Refining a minibinder against a DUF6933 protein

The target is a DUF6933 domain-containing protein from Ferrithrix thermotolerans, or possibly one domain of it: MILCCTLKLRKVLDPSENILSDLEPSPNEWYANLIWIQGRKCLLASHAGTMFSVFAPDIRLSDIRPIGKFLVPLIEAQLDSENLDRQTFGQLDPSCVVVTSTADRSVLGRMTDLALSCEYIVERDGGLKNIDLKDLHYFIQRNITNLADYQQPVKLAAEWGKED

The starting design is a 92-residue minibinder: NLTEKEIKELVEEIKKEILKKIGKKKEIHVVKEIPSKKLSDDDIEELQKEVGKRLKKIFGYKLKSISIFIEQVKKDGEPKLRIHVRVKLEKQ

Backbone model:
Amino acid sequence: MILCCTLKLRKVLDPSENILSDLEPSPNEWYANLIWIQGRKCLLASHAGTMFSVFAPDIRLSDIRPIGKFLVPLIEAQLDSENLDRQTFGQLDPSCVVVTSTADRSVLGRMTDLALSCEYIVERDGGLKNIDLKDLHYFIQRNITNLADYQQPVKLAAEWGKED
Amino acid sequence: NLTEKEIKELVEEIKKEILKKIGKKKEIHVVKEIPSKKLSDDDIEELQKEVGKRLKKIFGYKLKSISIFIEQVKKDGEPKLRIHVRVKLEKQ
């Protein structure tokens, strides 16, 4: 699994995970960002080619060390909840994650917008302690952008798995 | 299902709100509530696509990014759609 982390996120990961390489950009990469909502740290991760995403509220930095053991189960749980194959995005090994920098500004821009949607839902539900996390994930997988002619992330993810 | 008239009115209202905020903010967030029976997931997706495509036609190349999500809510027992549109326009 290739995980493109923002600088702020890379600074708080285990140093042994920060492997920089000259990898060709791929839509099968994952992007991750550390965001603050109501003064609490949250993790947002998105699949670059589909924007299929996971949101983890109120994390501790110890929870994301190592990041793969934290993030991969969350991705698999979201695939399960949408009745998608756990291998939709390939075999995800929680102990085998390559961390690199973020290069695609379009993906980062969509994630910044998605973070605003997450923040709205947190506020709507009465704060981080009260969010319906299953409902939040339902909406963010159905948040359309101009990616792939206004298609939902969940629909793009379903098509992605079929190519294998 | 929303009628053609209802979709046209919705998009016109969203357009007006975007135009009112142009030049004041780089990112514009419009929230609209309309009366509607509960829609299927497929009907929601079709409405999102239709709103997105119509706004792209209105703003053309000036539309740098758009995101749309739709909530199905009840307000005082009345079913409604709550439609969120965020846009970034090429302006200056």

All structures and binding outcomes here are computed, and none has been measured. Every residue cited with a number above 100 is the target's, and the rest are the binder's.

The site combines a short target strand with neighboring helices and loops. The binder's second strand pairs with it through a backbone hydrogen bond from Ile68 to Ile144, while Phe69, Glu71, His84 and Arg86 meet the helical surface around Tyr120. Along the binder's second helix, Asp42 and Glu45 form salt bridges with Lys155, Gln48 reaches the Arg142 backbone, and Lys49 and Lys53 lie against Tyr150. Each step makes several substitutions in the current lead, the best design so far.

Introduce I68L+F69I+E71M+H84Y and the prediction is no real shift in binding. Met71 gives up the salt bridge to Arg124 but touches Ile121, and Ile69 leaves Ser117 and Tyr120 for Phe139. Glu33 takes over the pairing with Arg124, and Leu68 keeps the strand hydrogen bond. Gains and losses may cancel, and the starting design stays.

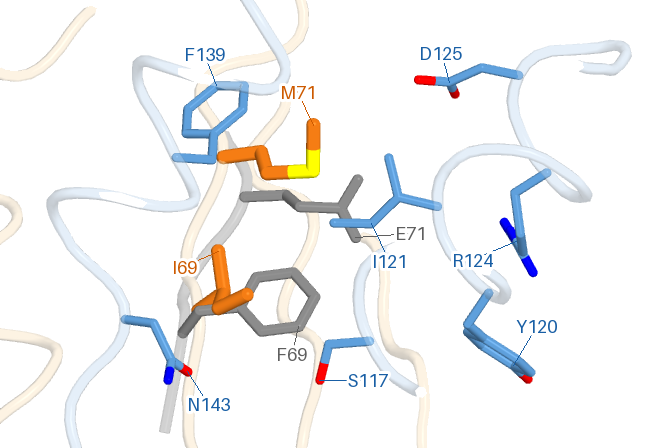
F69I+E71M, with old side chains gray, new ones orange and target residues blue, including Tyr120, Ile121, Arg124 and Phe139. These views use one predicted model apiece and draw its polar contacts as dashes; the text goes by what most predictions agree on, which may be fewer bonds.

For D41L+K49M, the predicted call is sharply reduced binding. Asp41 hydrogen-bonds to Tyr138 in the current lead, which a leucine side chain cannot do, and Lys49 rests on Tyr150. The variant cannot be placed reliably on the target, so the cause remains uncertain.

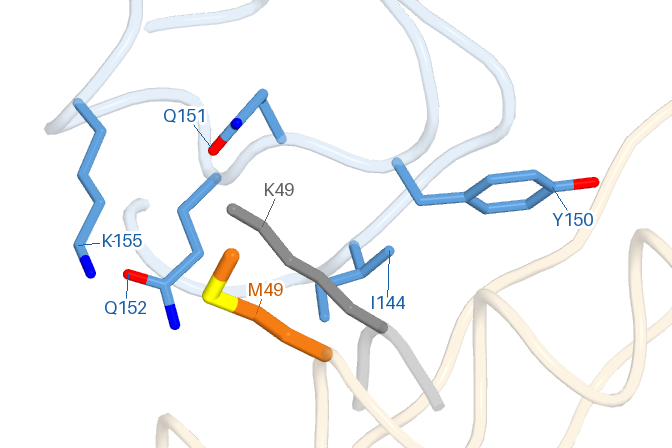
K49M near target Ile144, Tyr150 and Gln152.

As modelled, Q48I+F69Y is a large loss for binding. Isoleucine cannot reproduce the hydrogen bonds from Gln48 to Gln152 and the Arg142 backbone, while tyrosine adds a hydroxyl to a ring lying among Ser117, Tyr120 and Asn143. Either could matter, but no dependable complex emerges to distinguish them.

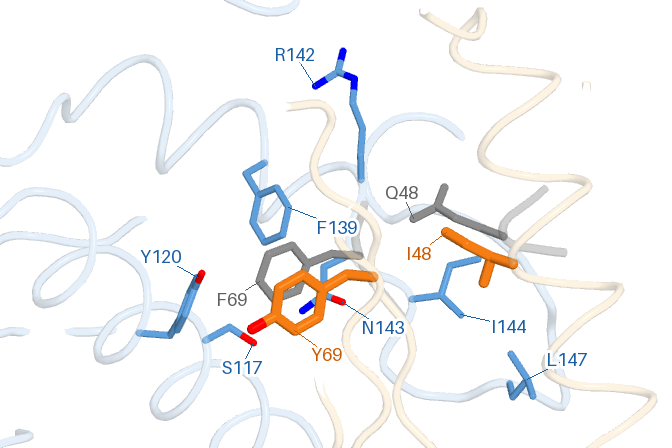
Q48I+F69Y among target Tyr120, Arg142, Asn143 and Ile144.

The G52E+R86M variant is predicted to bind far less tightly than the current lead. Its placement is unresolved. Gly52 ordinarily just grazes Tyr150, where glutamate may be too bulky, and methionine is a poor substitute for the arginine that hydrogen-bonds to Ser117.

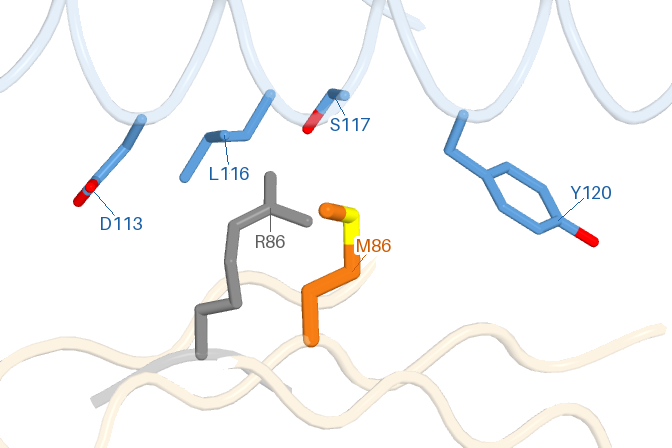
R86M beside target Asp113, Leu116, Ser117 and Tyr120.

The E71D+R82L change seems to do little to predicted binding. The shorter Asp71 retains the Arg124 salt bridge while losing Tyr120 and Phe139, and Leu82 gives up only a marginal contact. Those lost interactions appear dispensable here, and the current lead stands.

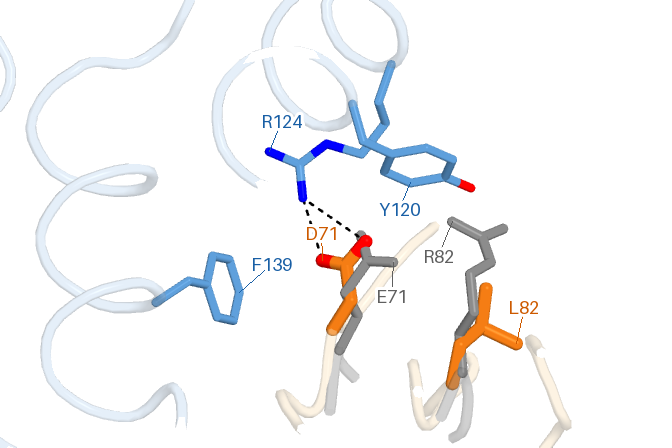
E71D+R82L near target Tyr120, Arg124 and Phe139.

The computed reading of G52A+H84Y+R86F is a large loss in affinity. Locally it looks reasonable: Ala52 meets Tyr150, Tyr84 hydrogen-bonds to Arg124, and Phe86 lies against Ser117 and Tyr120. However, Ile66 loses Tyr150 and Phe69 loses Tyr120. Even a methyl group at position 52 may disturb the fit, though this step does not isolate it.

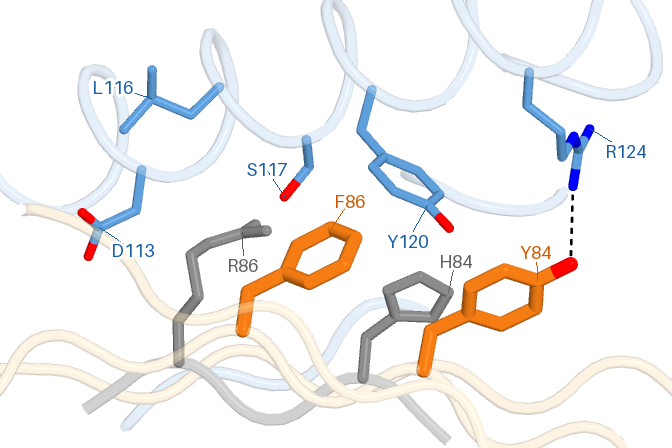
H84Y+R86F beside target Ser117, Tyr120 and Arg124.

Introduce E27D+S65T and predicted binding improves. Thr65 rests against Leu147, where serine makes no lasting contact, and Asp27 gives up a faint touch on Leu116. The backbones of Lys64 and Ile66 now hydrogen-bond to Asn146, although the Lys53 salt bridge to Asp149 disappears. Threonine favors strands and adds a methyl group, which may support the longer pairing. This becomes the current lead.

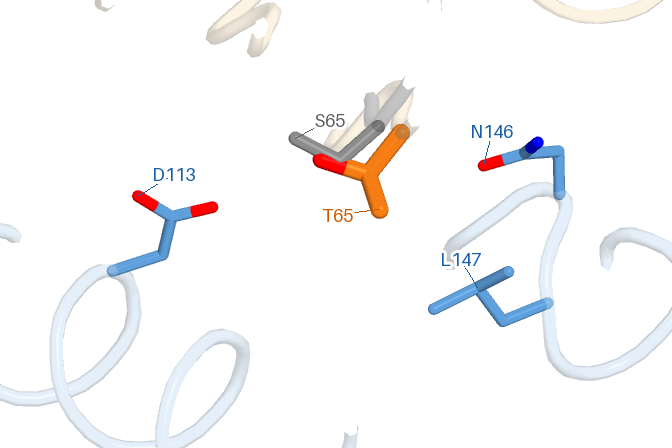
S65T near target Asp113, Asn146 and Leu147.

For E71W+R82Y, the prediction is reduced binding. Trp71 covers Tyr120, Arg124 and Phe139, but the Arg124 salt bridge is gone, as are the hydrogen bonds from Glu71 and Arg82 to Tyr120. Added aromatic surface apparently fails to repay these combined polar losses.

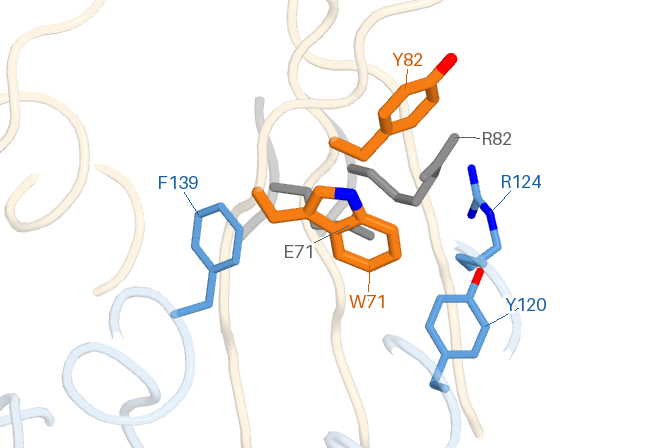
E71W+R82Y beside target Tyr120, Arg124 and Phe139.

As modelled, K56R+K64P is a loss for binding. Arg56 remains peripheral, and Pro64 keeps the backbone hydrogen bond to Asn146, but Thr65 comes away from Leu147. Proline restricts backbone geometry and may distort this part of the strand.

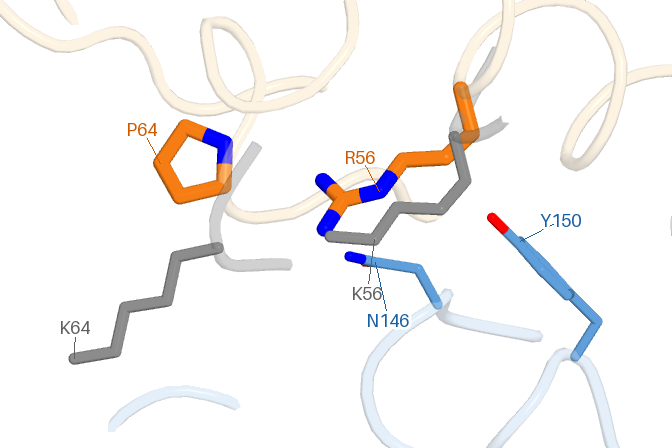
K56R+K64P near target Asn146 and Tyr150.

The I66V+K88R variant is expected to bind more tightly than the current lead. Val66, smaller but still suited to a strand, keeps its backbone bonds to Asn146 and now nestles against that residue, while Arg88 only brushes Thr112. Phe69 gains Tyr138 and Arg142 as other contacts lapse, including the hydrogen bond from Asp41 to Tyr138. This suggests a modest resettling of the interface. Both substitutions carry forward.

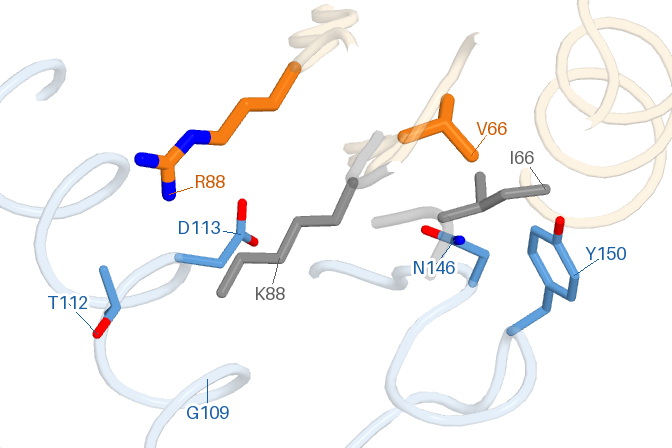
I66V+K88R with target Thr112, Asp113, Asn146 and Tyr150.

The I28V+H29L+I68A+E71K change seems to help predicted binding. Reversing the charge at position 71 switches its salt bridge from Arg124 to Asp135. Ala68 preserves the pairing with Ile144, which apparently needs no large side chain. Leu29 loses the histidine's contact with Tyr120, and position 28 stays off the target. The new salt bridge is a plausible contributor, and all four substitutions are kept.

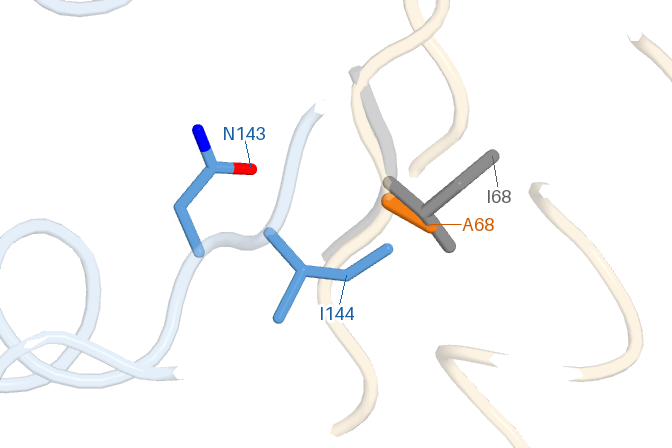
I68A beside target Asn143 and Ile144.

The computed reading of K37P+K49Q+R86Y is probably no real difference in affinity. Tyr86 replaces arginine's polar bonds to Asp113 and Ser117 with packing across Asp113, Leu116 and Tyr120. Gln49 adds a hydrogen bond to the Tyr150 backbone, and Pro37 lies outside the interface. The exchange looks even and is not adopted.

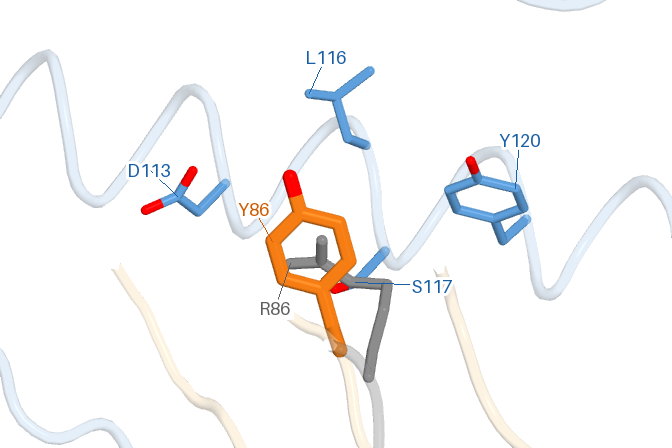
R86Y among target Asp113, Leu116, Ser117 and Tyr120.

Introduce K49F+G52E+K53R+T65E and predicted binding declines steeply. Three binder positions facing Tyr150 change at once, and a charged residue replaces the threonine against Leu147. With no trustworthy bound structure, blame cannot be assigned, but replacing Gly52 again accompanies a large loss.

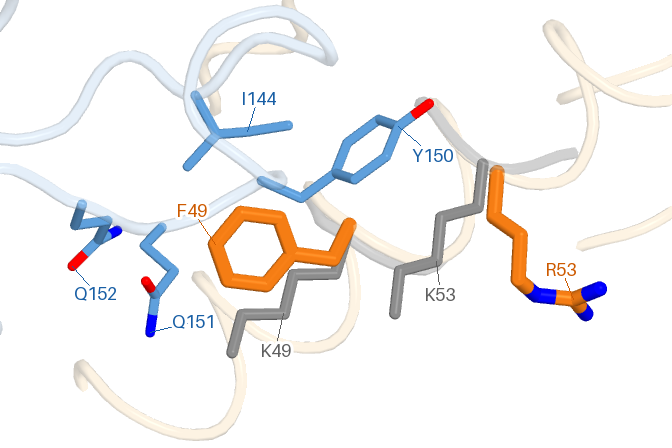
K49F+K53R near target Ile144, Tyr150 and Gln152, with the variant overlaid on the earlier design's pose.

For K53V+K64T+R88K, the predicted call is essentially unchanged binding. Val53 still touches Tyr150 and Thr64 retains the backbone bond to Asn146, so neither contact seems to require lysine. Lys88 loses the contact that Arg88 now makes with Leu116, while Ser67 gains a hydrogen bond to Asp113. The current lead stays.

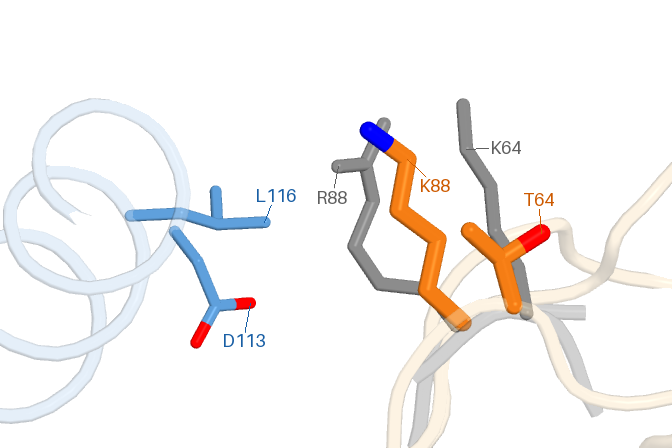
K64T+R88K with target Asp113 and Leu116.

As modelled, D27H+F69M+R86F is a gain for binding. His27 adds hydrogen bonds to Tyr120 and reaches Leu116. Flexible Met69 keeps Tyr138, Phe139 and Arg142 and adds Asn143, while Phe86 trades polar bonds for packing over Asp113, Leu116 and Tyr120. Broader coverage of the target's helices may explain the gain. R86F also appears in an earlier large loss, a reminder to judge substitutions in context. This becomes the current lead.

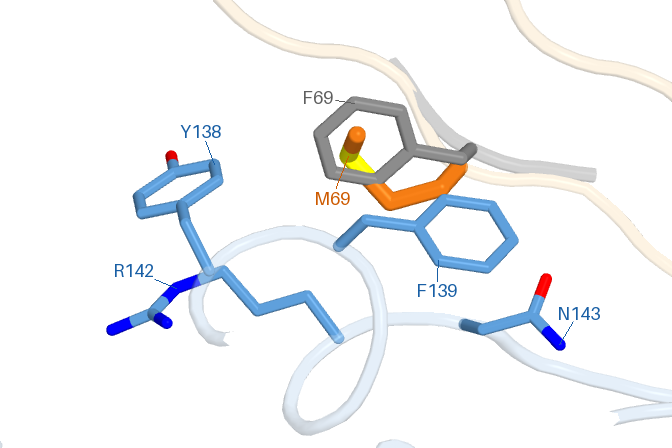
F69M among target Tyr138, Phe139, Arg142 and Asn143.

The K56T+R88T variant is predicted to bind far less tightly than the current lead. Thr56 gains a hydrogen bond to Tyr150, but the salt bridge that Arg88 now makes with Asp113 gives way to a hydrogen bond. His27 also loses its hold on Tyr120, so the cost may extend beyond the substituted positions.

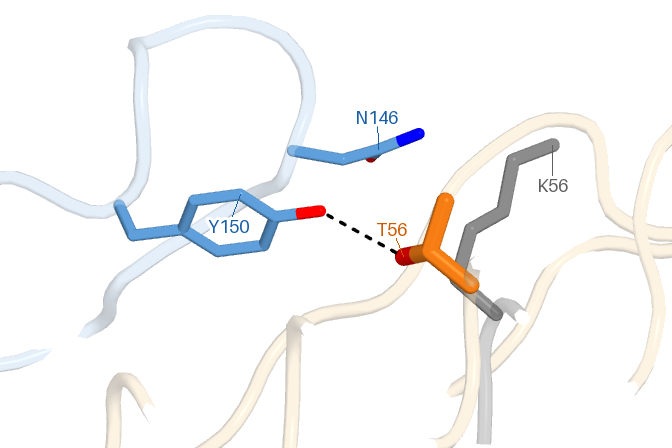
K56T near target Asn146 and Tyr150.

The E45A+K53V+H84K+R88L change seems to hurt predicted binding. Val53 and Lys84 keep their predecessors' contacts, but Ala45 loses the salt bridge to Lys155 and Leu88 the one to Asp113. His27 again loses its hydrogen bonds to Tyr120. These polar losses probably outweigh the contacts gained by Leu29 and Gln48.

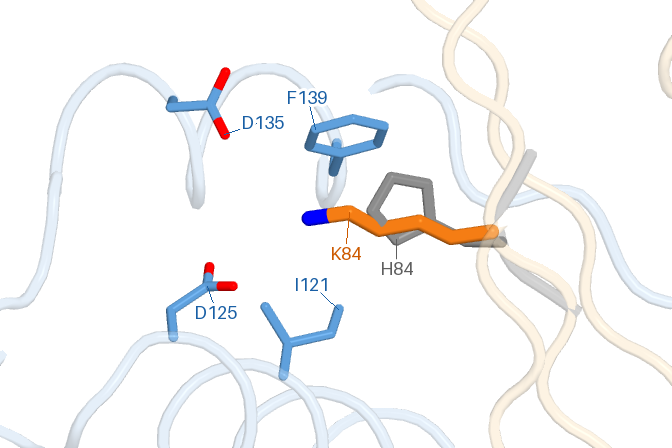
H84K among target Ile121, Asp125, Asp135 and Phe139.

The best design overall carries E27H+I28V+H29L+S65T+I66V+I68A+F69M+E71K+R86F+K88R. Its interface is modelled with confidence, and it is predicted to bind far better than the start.

Its sequence is: NLTEKEIKELVEEIKKEILKKIGKKKHVLVVKEIPSKKLSDDDIEELQKEVGKRLKKIFGYKLKTVSAMIKQVKKDGEPKLRIHVFVRLEKQ

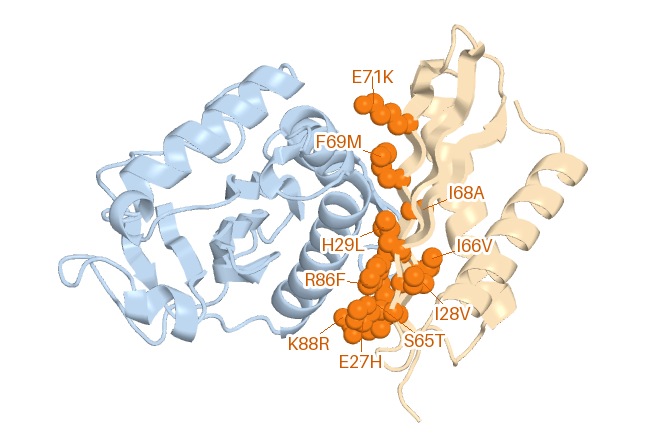
The final complex, with the target pale blue, the binder pale orange and side chains that differ from the start as orange spheres.

Against this target, the predictions favor a binder strand whose backbone pairs with Ile144 and Asn146, carrying compact side chains such as Thr65, Val66 and Ala68. Over the target's helices they favor His27 bonding to Tyr120, with hydrophobic Met69 and Phe86 providing cover. They also favor complementary charges: Lys71 for Asp135, Arg88 for Asp113, and Asp42 and Glu45 for Lys155.

Because every step combines substitutions, these preferences remain inferences. The predictions support keeping polar Gln48 by the Arg142 backbone and glycine at position 52 beside Tyr150. They argue against proline at 64, large aromatics at 71 and 82 together, hydrophobic replacements for Lys49, and removing the positive charge at 88.